# Designing a minibinder against a Roseburia cell wall-binding protein

Our target was a cell wall-binding protein from Roseburia, possibly just one domain of it. The site ran along its largely hydrophobic N-terminal helical region and onto neighboring loops and strands. Every structure and binding outcome here was computed, and none was measured at the bench.

Target sequence: MKKQFMEKHFWKTAACLGLMAVTLAGSNKITAEAHTAHITGELKTENGVQYLYSEGQKVINDFVFDGTYTYYAQADGTPMKDRLSYHPDGEHIIYFDENGHEVFNKFQYCEAVGYTCYFDSQGYIYKDQITFVDSVPYYLNANGKMEDSGWFYFANGKDCGFADTDGTLRNNGFSYDPWGRVVFYNWNGIVARGIISDGVYLYNMDYYDGHFLDGFSIEDVLPN

Starting binder, 93 residues with two helices at the interface: SLKITIKFLKNKEKLYEKQIELIKKGSELLKLYIDTVNMVKDDMSEEEYEKIDKEYEKKSDKLINEIYKLINEIKQLPSIMQQQLDVIVSELQ

Predicted structure:
Amino acid sequence: MKKQFMEKHFWKTAACLGLMAVTLAGSNKITAEAHTAHITGELKTENGVQYLYSEGQKVINDFVFDGTYTYYAQADGTPMKDRLSYHPDGEHIIYFDENGHEVFNKFQYCEAVGYTCYFDSQGYIYKDQITFVDSVPYYLNANGKMEDSGWFYFANGKDCGFADTDGTLRNNGFSYDPWGRVVFYNWNGIVARGIISDGVYLYNMDYYDGHFLDGFSIEDVLPN
Amino acid sequence: SLKITIKFLKNKEKLYEKQIELIKKGSELLKLYIDTVNMVKDDMSEEEYEKIDKEYEKKSDKLINEIYKLINEIKQLPSIMQQQLDVIVSELQ
Repeated sequence: MKKQFMEKHFWKTAACLGLMAVTLAGSNKITAEAHTAHITGELKTENGVQYLYSEGQKVINDFVFDGTYTYYAQADGTPMKDRLSYHPDGEHIIYFDENGHEVFNKFQYCEAVGYTCYFDSQGYIYKDQITFVDSVPYYLNANGKMEDSGWFYFANGKDCGFADTDGTLRNNGFSYDPWGRVVFYNWNGIVARGIISDGVYLYNMDYYDGHFLDGFSIEDVLPN
Repeated sequence: SLKITIKFLKNKEKLYEKQIELIKKGSELLKLYIDTVNMVKDDMSEEEYEKIDKEYEKKSDKLINEIYKLINEIKQLPSIMQQQLDVIVSELQ
């Protein structure tokens, strides 16, 4: 029974503590850099239109930081809002919300594409990645779209998952696939394939799509 | 500016408070796991085992949820703090 308990619960506990350790290490990486400060400034409203100013001058085609939020001043000095855009580096995609605030480390419904995305600590869109919110996994596909339409394949083309309409991935147990077959959803939403165990039983899950084939008690297959 | 420096220091304090809380919750989860492993005996009844297992899942899921919530809150601070610090450093040069 002790081995059974450990095999059942170890991985979820270890993964949680591991993510905690990585988060603690990463959140302490705040360094003084001589060359990357944004222009400091503020929004000013003139005749019902917001403009970005720094030291009395309208900012154009540049980022502006007000001490809390990051904006992008367009060619006419107005803040970019509700817009996916390439970062000036030409490589990463960033987003500004309805108030003109750059989005970091959260989900955002992006009107320009009509779906929900996730942005990292640098404001860059997630692609082909799992993320957790309140211990619930979500998947961002190759286009940065949160999966929300049932059965899907992860980026490796082999692993499967199931996303509900709110984007939540099914996880942490046996349940059904869309065809009514029994599958096991791992803690991160990946459907288990091959032999799995809860410390009492062995379960043979199909190598390709993870559906349950057969199972055995570990006691029944061990030599006496 | 002094205003940005004050904002940075307030965010630094908030980050430390959340990191400390996260470490406490992680320690509670580890202790819960170890204590429960030591409580499970190979000669206990299936009914006793299932009761212990179900209680562990309930308590551990609650702690795991709290840990992930803290992780998300902690992730929100470094980006803002880095931008604040970049301004502070540039003003000193």

Each design was compared with the baseline, the best design up to that point. Mutated positions belong to the binder, and the residues they touch belong to the target.

## The contacts at target Leu24 and Phe65

We began with p.Gln19Lys + p.Gln83Ile. Gln19, in helix 1, rested on Leu24 and hydrogen-bonded to Ser27 and Asn28; Gln83, in helix 2, touched Phe65 and bonded to Thr70. Under these mutations, predicted affinity moved downward. The binder shifted, Lys19 kept only Leu24, and Ile83 found no stable partner. Losing polar anchors in both helices may have been the cost.

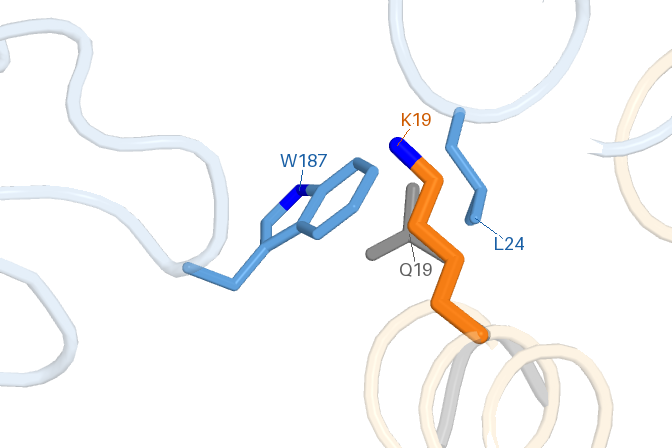
p.Gln19Lys near target Leu24 and Trp187, old binder overlaid on the new pose; close-ups show old side chains gray, new ones orange and target residues blue. These views use one predicted model apiece and draw its polar contacts as dashes; the text goes by what most predictions agree on, which may be fewer bonds.

Next came p.Ile64Met + p.Gln83Arg, changing that glutamine and a helix 2 isoleucine lying against Lys12 and Cys16. This form was predicted to perform better than the baseline, and replaced it. Met64 added Thr13, while Arg83 kept the glutamine's partners and reached Phe104. Longer, flexible side chains probably covered more surface, and arginine suits aromatic neighbors.

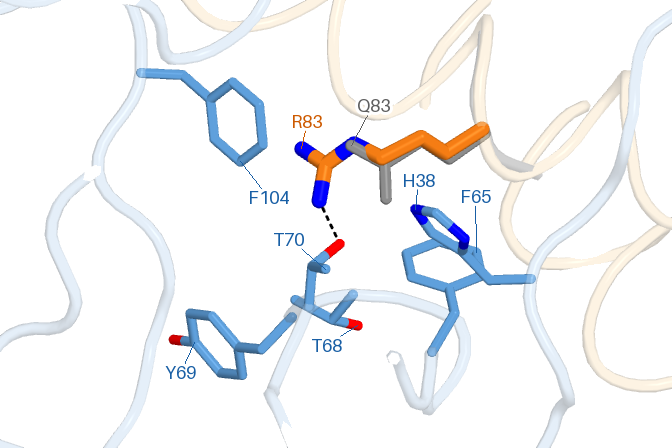
p.Gln83Arg with target His38, Phe65, Thr70 and Phe104.

## The target's N-terminus and the binder's tail

In p.Tyr49His + p.Val87Phe, the tyrosine had covered Met1, Gln4 and Phe5, and the valine had touched Thr40. The model suggested far lower affinity. His49 bonded to the Met1 backbone but let go of Phe5, while Phe87 still met only Thr40. Lost aromatic packing or added bulk could have been responsible.

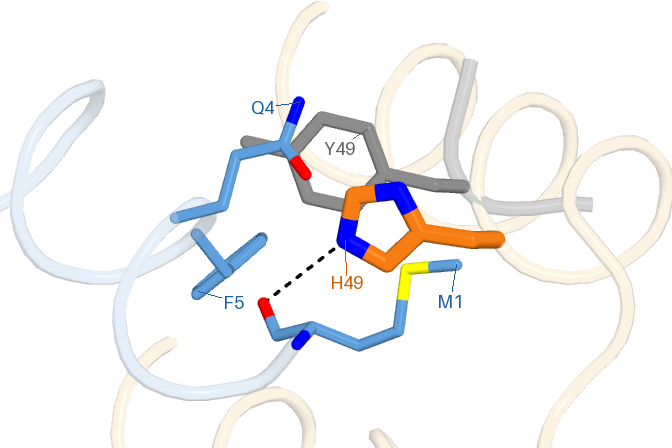
p.Tyr49His with target Met1, Gln4 and Phe5.

With p.Asp53Asn + p.Val89Ile, we changed an aspartate salt-bridged to Lys8 and a valine touching Ala32. The computed verdict was strongly destabilizing for binding. Neutral Asn53 kept a hydrogen bond to His9 but lost Lys8, and Ile89 had no lasting contact. The missing charge pair was a plausible cause.

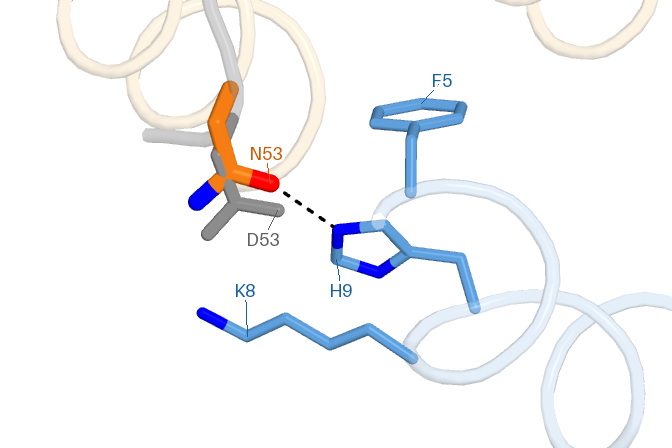
p.Asp53Asn with target Phe5, Lys8 and His9, old binder overlaid on the new pose.

The pair p.Arg83Trp + p.Asp86Tyr replaced the arginine at Phe65, Thr70 and Phe104, and an aspartate that bonded to His35 and touched Ala37. It was predicted to weaken binding greatly. The binder could not be placed reliably, so crowding by the large rings was only a guess.

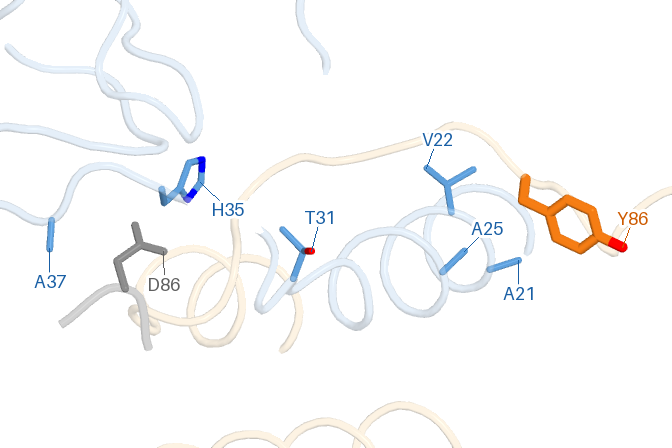
p.Asp86Tyr overlaid on the earlier pose, near target Thr31, His35 and Ala37.

Then p.Gln19Lys + p.Arg83Gln changed the glutamine at Leu24, Ser27 and Asn28, along with that same arginine. It made modelled binding much weaker. The binder moved, Lys19 held only Leu24, and Gln83 came loose. As in the first design, Lys19 without Arg83 accompanied a shifted pose, suggesting that the arginine helped seat the binder.

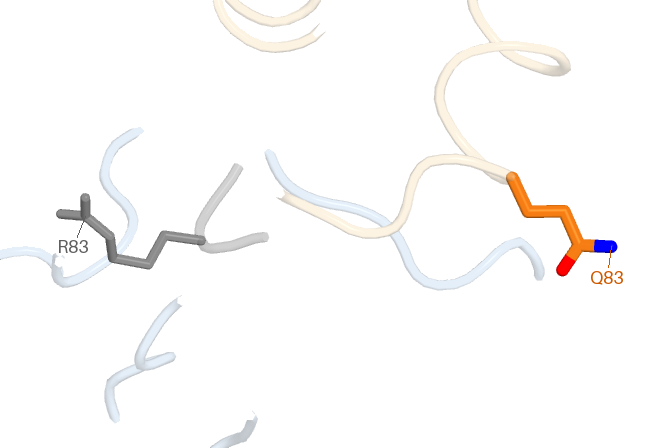
p.Arg83Gln, old binder overlaid on the new pose, with no target residue near enough to draw.

## Along the target's hydrophobic helix

In p.Leu15Asn + p.Tyr68Val, the leucine had only grazed Ser27, while the tyrosine had lain against Cys16, Leu19 and Ser135. Predicted affinity fell sharply, and no dependable pose emerged. Valine may have been too short to span the target's helix and loop.

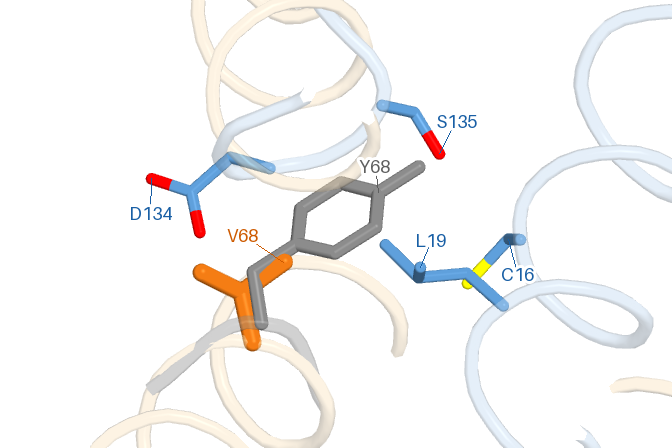
p.Tyr68Val overlaid on the earlier pose, with target Cys16, Leu19, Asp134 and Ser135.

The design p.Leu15Glu + p.Leu22Phe changed that peripheral leucine and another nestled against Met20 and Leu24. In the model it performed far worse than the baseline, again without a trustworthy pose. Phe22 may have been too bulky, or a polar residue at 15 may have disturbed the binder's own fold.

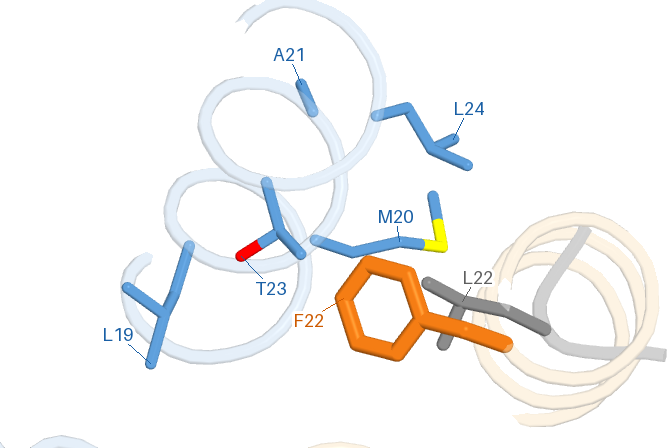
p.Leu22Phe overlaid on the earlier pose, near target Met20, Thr23 and Leu24.

With p.Gln19Lys + p.Pro78Ala, we changed the glutamine at Leu24, Ser27 and Asn28, and a helix 2 proline touching Ser27 and Ile30. The model suggested higher affinity, and this became the baseline. Here, with Arg83 present, Lys19 kept both polar partners, and Ala78 retained Ile30. Alanine may have regularized the helix, though neither mutation was tested alone.

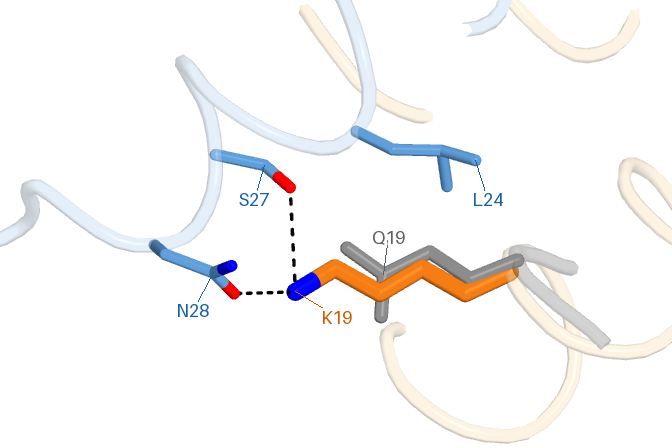
p.Gln19Lys with target Leu24, Ser27 and Asn28.

## Around the target's loops

The single mutation p.Lys7Met replaced a helix 1 lysine that touched Gly67 and bonded to the Asp66 backbone. The computed verdict was stabilizing, and we carried it forward. Met7 kept Gly67 without the hydrogen bond. An uncharged chain may have been easier to bury against this loop.

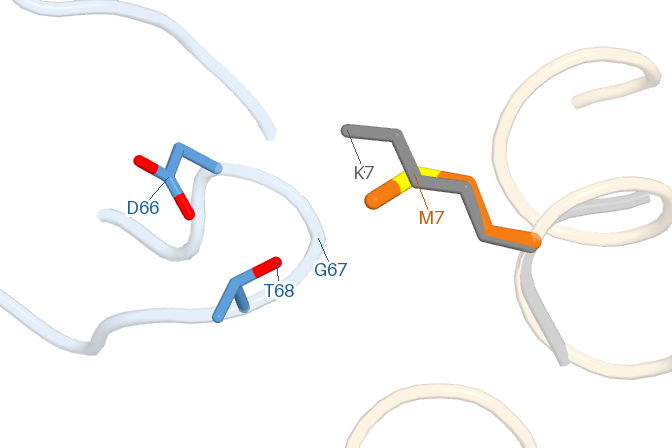
p.Lys7Met with target Asp66, Gly67 and Thr68.

Next, p.Lys41His + p.Arg83Phe changed a loop lysine barely reaching Met1 and the arginine at Phe65, Thr70 and Phe104. It was predicted to weaken binding. His41 stayed marginal; Phe83 kept both aromatic partners and added His38, but could not bond to Thr70. Packing alone apparently did not replace arginine's charged, polar tip.

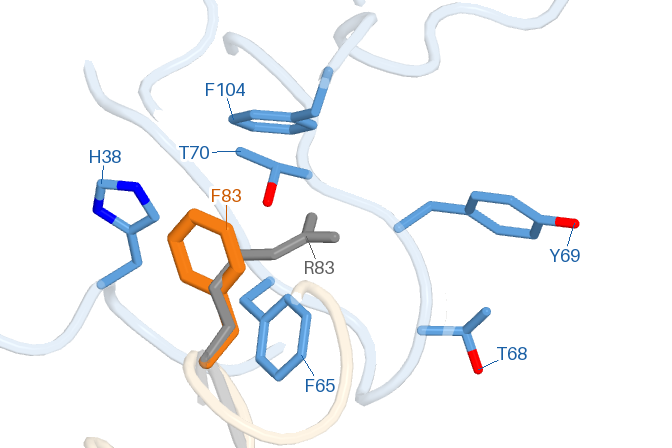
p.Arg83Phe with target His38, Phe65, Thr70 and Phe104.

In p.Gln76Asp + p.Met81Val, the glutamine had bonded to the backbone of Phe104 and Asn105, and the methionine had touched Ile30. Modelled binding was about the same, so the baseline stayed. Val81 still met Ile30, while the shorter Asp76 hardly reached the target, suggesting those hydrogen bonds mattered little.

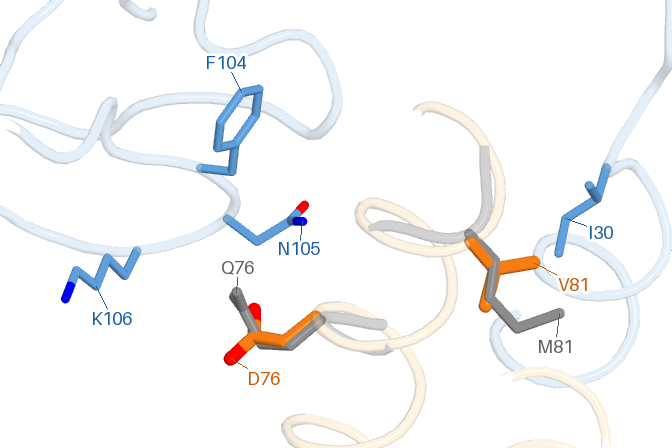
p.Gln76Asp + p.Met81Val with target Ile30, Phe104, Asn105 and Lys106.

For p.Phe8Tyr + p.Leu85Phe, the phenylalanine had skimmed Ile30, and the leucine had lain on Ile30, Thr31 and Ala32. Predicted affinity barely moved, and neither mutation was kept. Tyr8 remained peripheral, and Phe85 settled on Thr31 and Ala34, apparently trading one patch for an equivalent one.

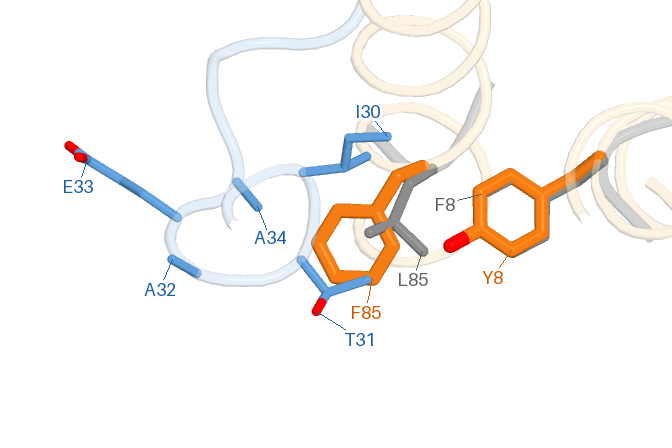
p.Phe8Tyr + p.Leu85Phe with target Ile30 through Ala34.

The design p.Lys75Ile + p.Leu85Phe paired the same leucine change with one at a lysine that barely met Thr23 and Asn105. It was predicted to outperform the baseline, and took its place. Ile75 packed against Asn105, and Phe85 again took Thr31 and Ala34. Given the previous design, the compact, nonpolar isoleucine seemed the likelier contributor.

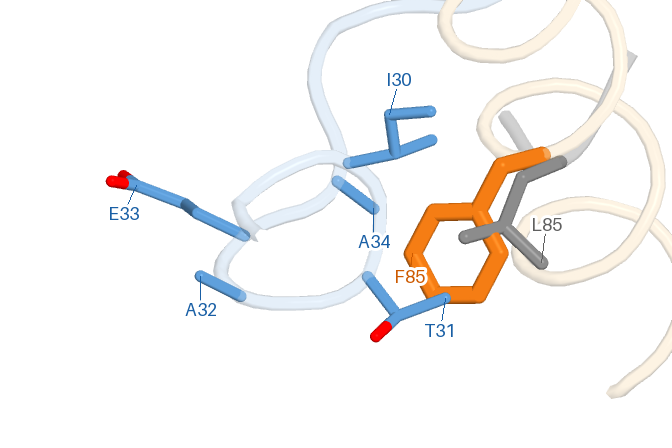
p.Leu85Phe with target Ile30 through Ala34.

## Along binder helix 2

In p.Glu57His + p.Tyr68Arg, the glutamate had salt-bridged Lys8 and touched His9, while the tyrosine had covered Cys16 and Leu19 and bonded to Asp134 and Ser135. The model suggested far lower affinity. His57 merely brushed Lys12, and Arg68 paired with Asp134 but abandoned the helix. That new salt bridge probably could not repay the lost one and the lost packing.

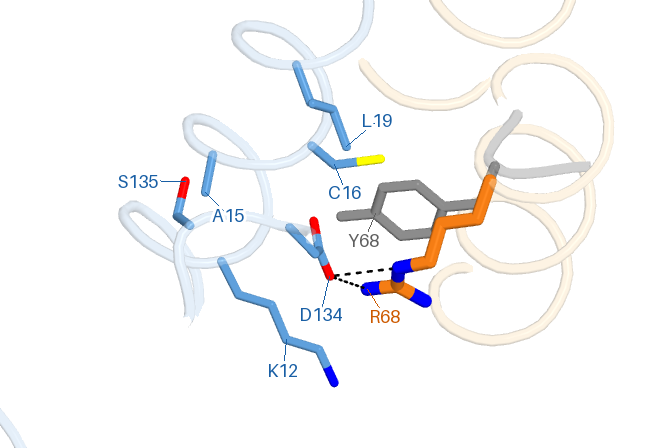
p.Tyr68Arg with target Cys16, Leu19, Asp134 and Ser135.

With p.Tyr49His + p.Asn72Tyr, we changed the tyrosine on Met1, Gln4 and Phe5, and an asparagine bonded to Asp134. The computed verdict was neutral, leaving the baseline in place. His49 held only Met1, and Tyr72 reached Lys106. Unless Tyr72 compensated, this pointed to Phe87 in the earlier His49 design's decline, though the backgrounds differed.

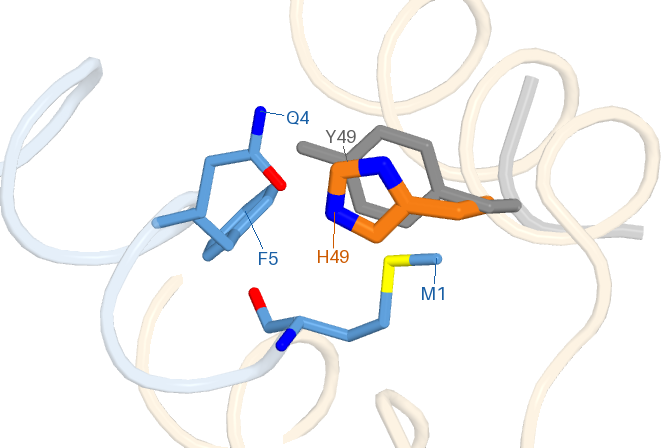
p.Tyr49His with target Met1, Gln4 and Phe5.

On its own, p.Phe85Val shrank the side chain lying on Thr31 and Ala34. It was predicted to leave binding about unchanged and was not adopted. Val85 touched Ile30 instead, so this loop seemed to accept nonpolar partners of several sizes.

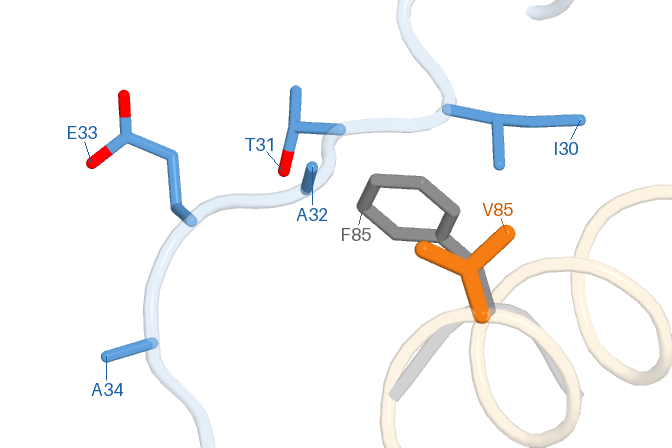
p.Phe85Val with target Ile30 through Ala34.

## The whole interface

The best design carried p.Lys7Met + p.Gln19Lys + p.Ile64Met + p.Lys75Ile + p.Pro78Ala + p.Gln83Arg + p.Leu85Phe. It was predicted to bind far better than the start, with a confidently modelled interface.

Final sequence: SLKITIMFLKNKEKLYEKKIELIKKGSELLKLYIDTVNMVKDDMSEEEYEKIDKEYEKKSDKLMNEIYKLINEIIQLASIMQRQFDVIVSELQ

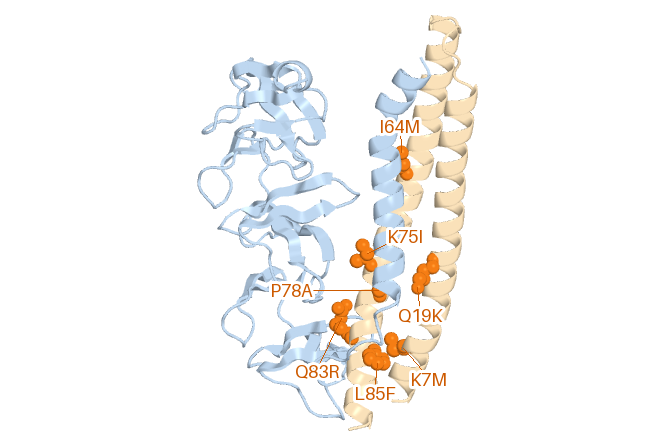
The final complex, target pale blue and binder pale orange, with side chains that differ from the start as orange spheres.

For this target, the predictions favored nonpolar cover along the helical region from Phe5 to Leu24, supplied by binder Leu22, Leu29, Tyr33, Val37, Tyr56, Met64 and Ile71. Binder Asp53, Glu57 and Asp61 supplied negative charge opposite target Lys8 and Lys12, and Tyr68 combined a ring for the helix with hydrogen bonds to the Asp134 loop.

Elsewhere on the binder, they favored arginine at 83, against target Phe65 and Phe104, methionine at 7, and probably isoleucine at 75. Lys19 came with a predicted gain only alongside Ala78 and Arg83, while position 85 accepted leucine, phenylalanine or valine.

They argued against removing the acids facing target Lys8, replacing binder Tyr68 or Arg83, making Leu15 polar, or placing large rings at 22, 86 or 87. Each of those warnings came from paired mutations, so the blame on any one position remained an inference.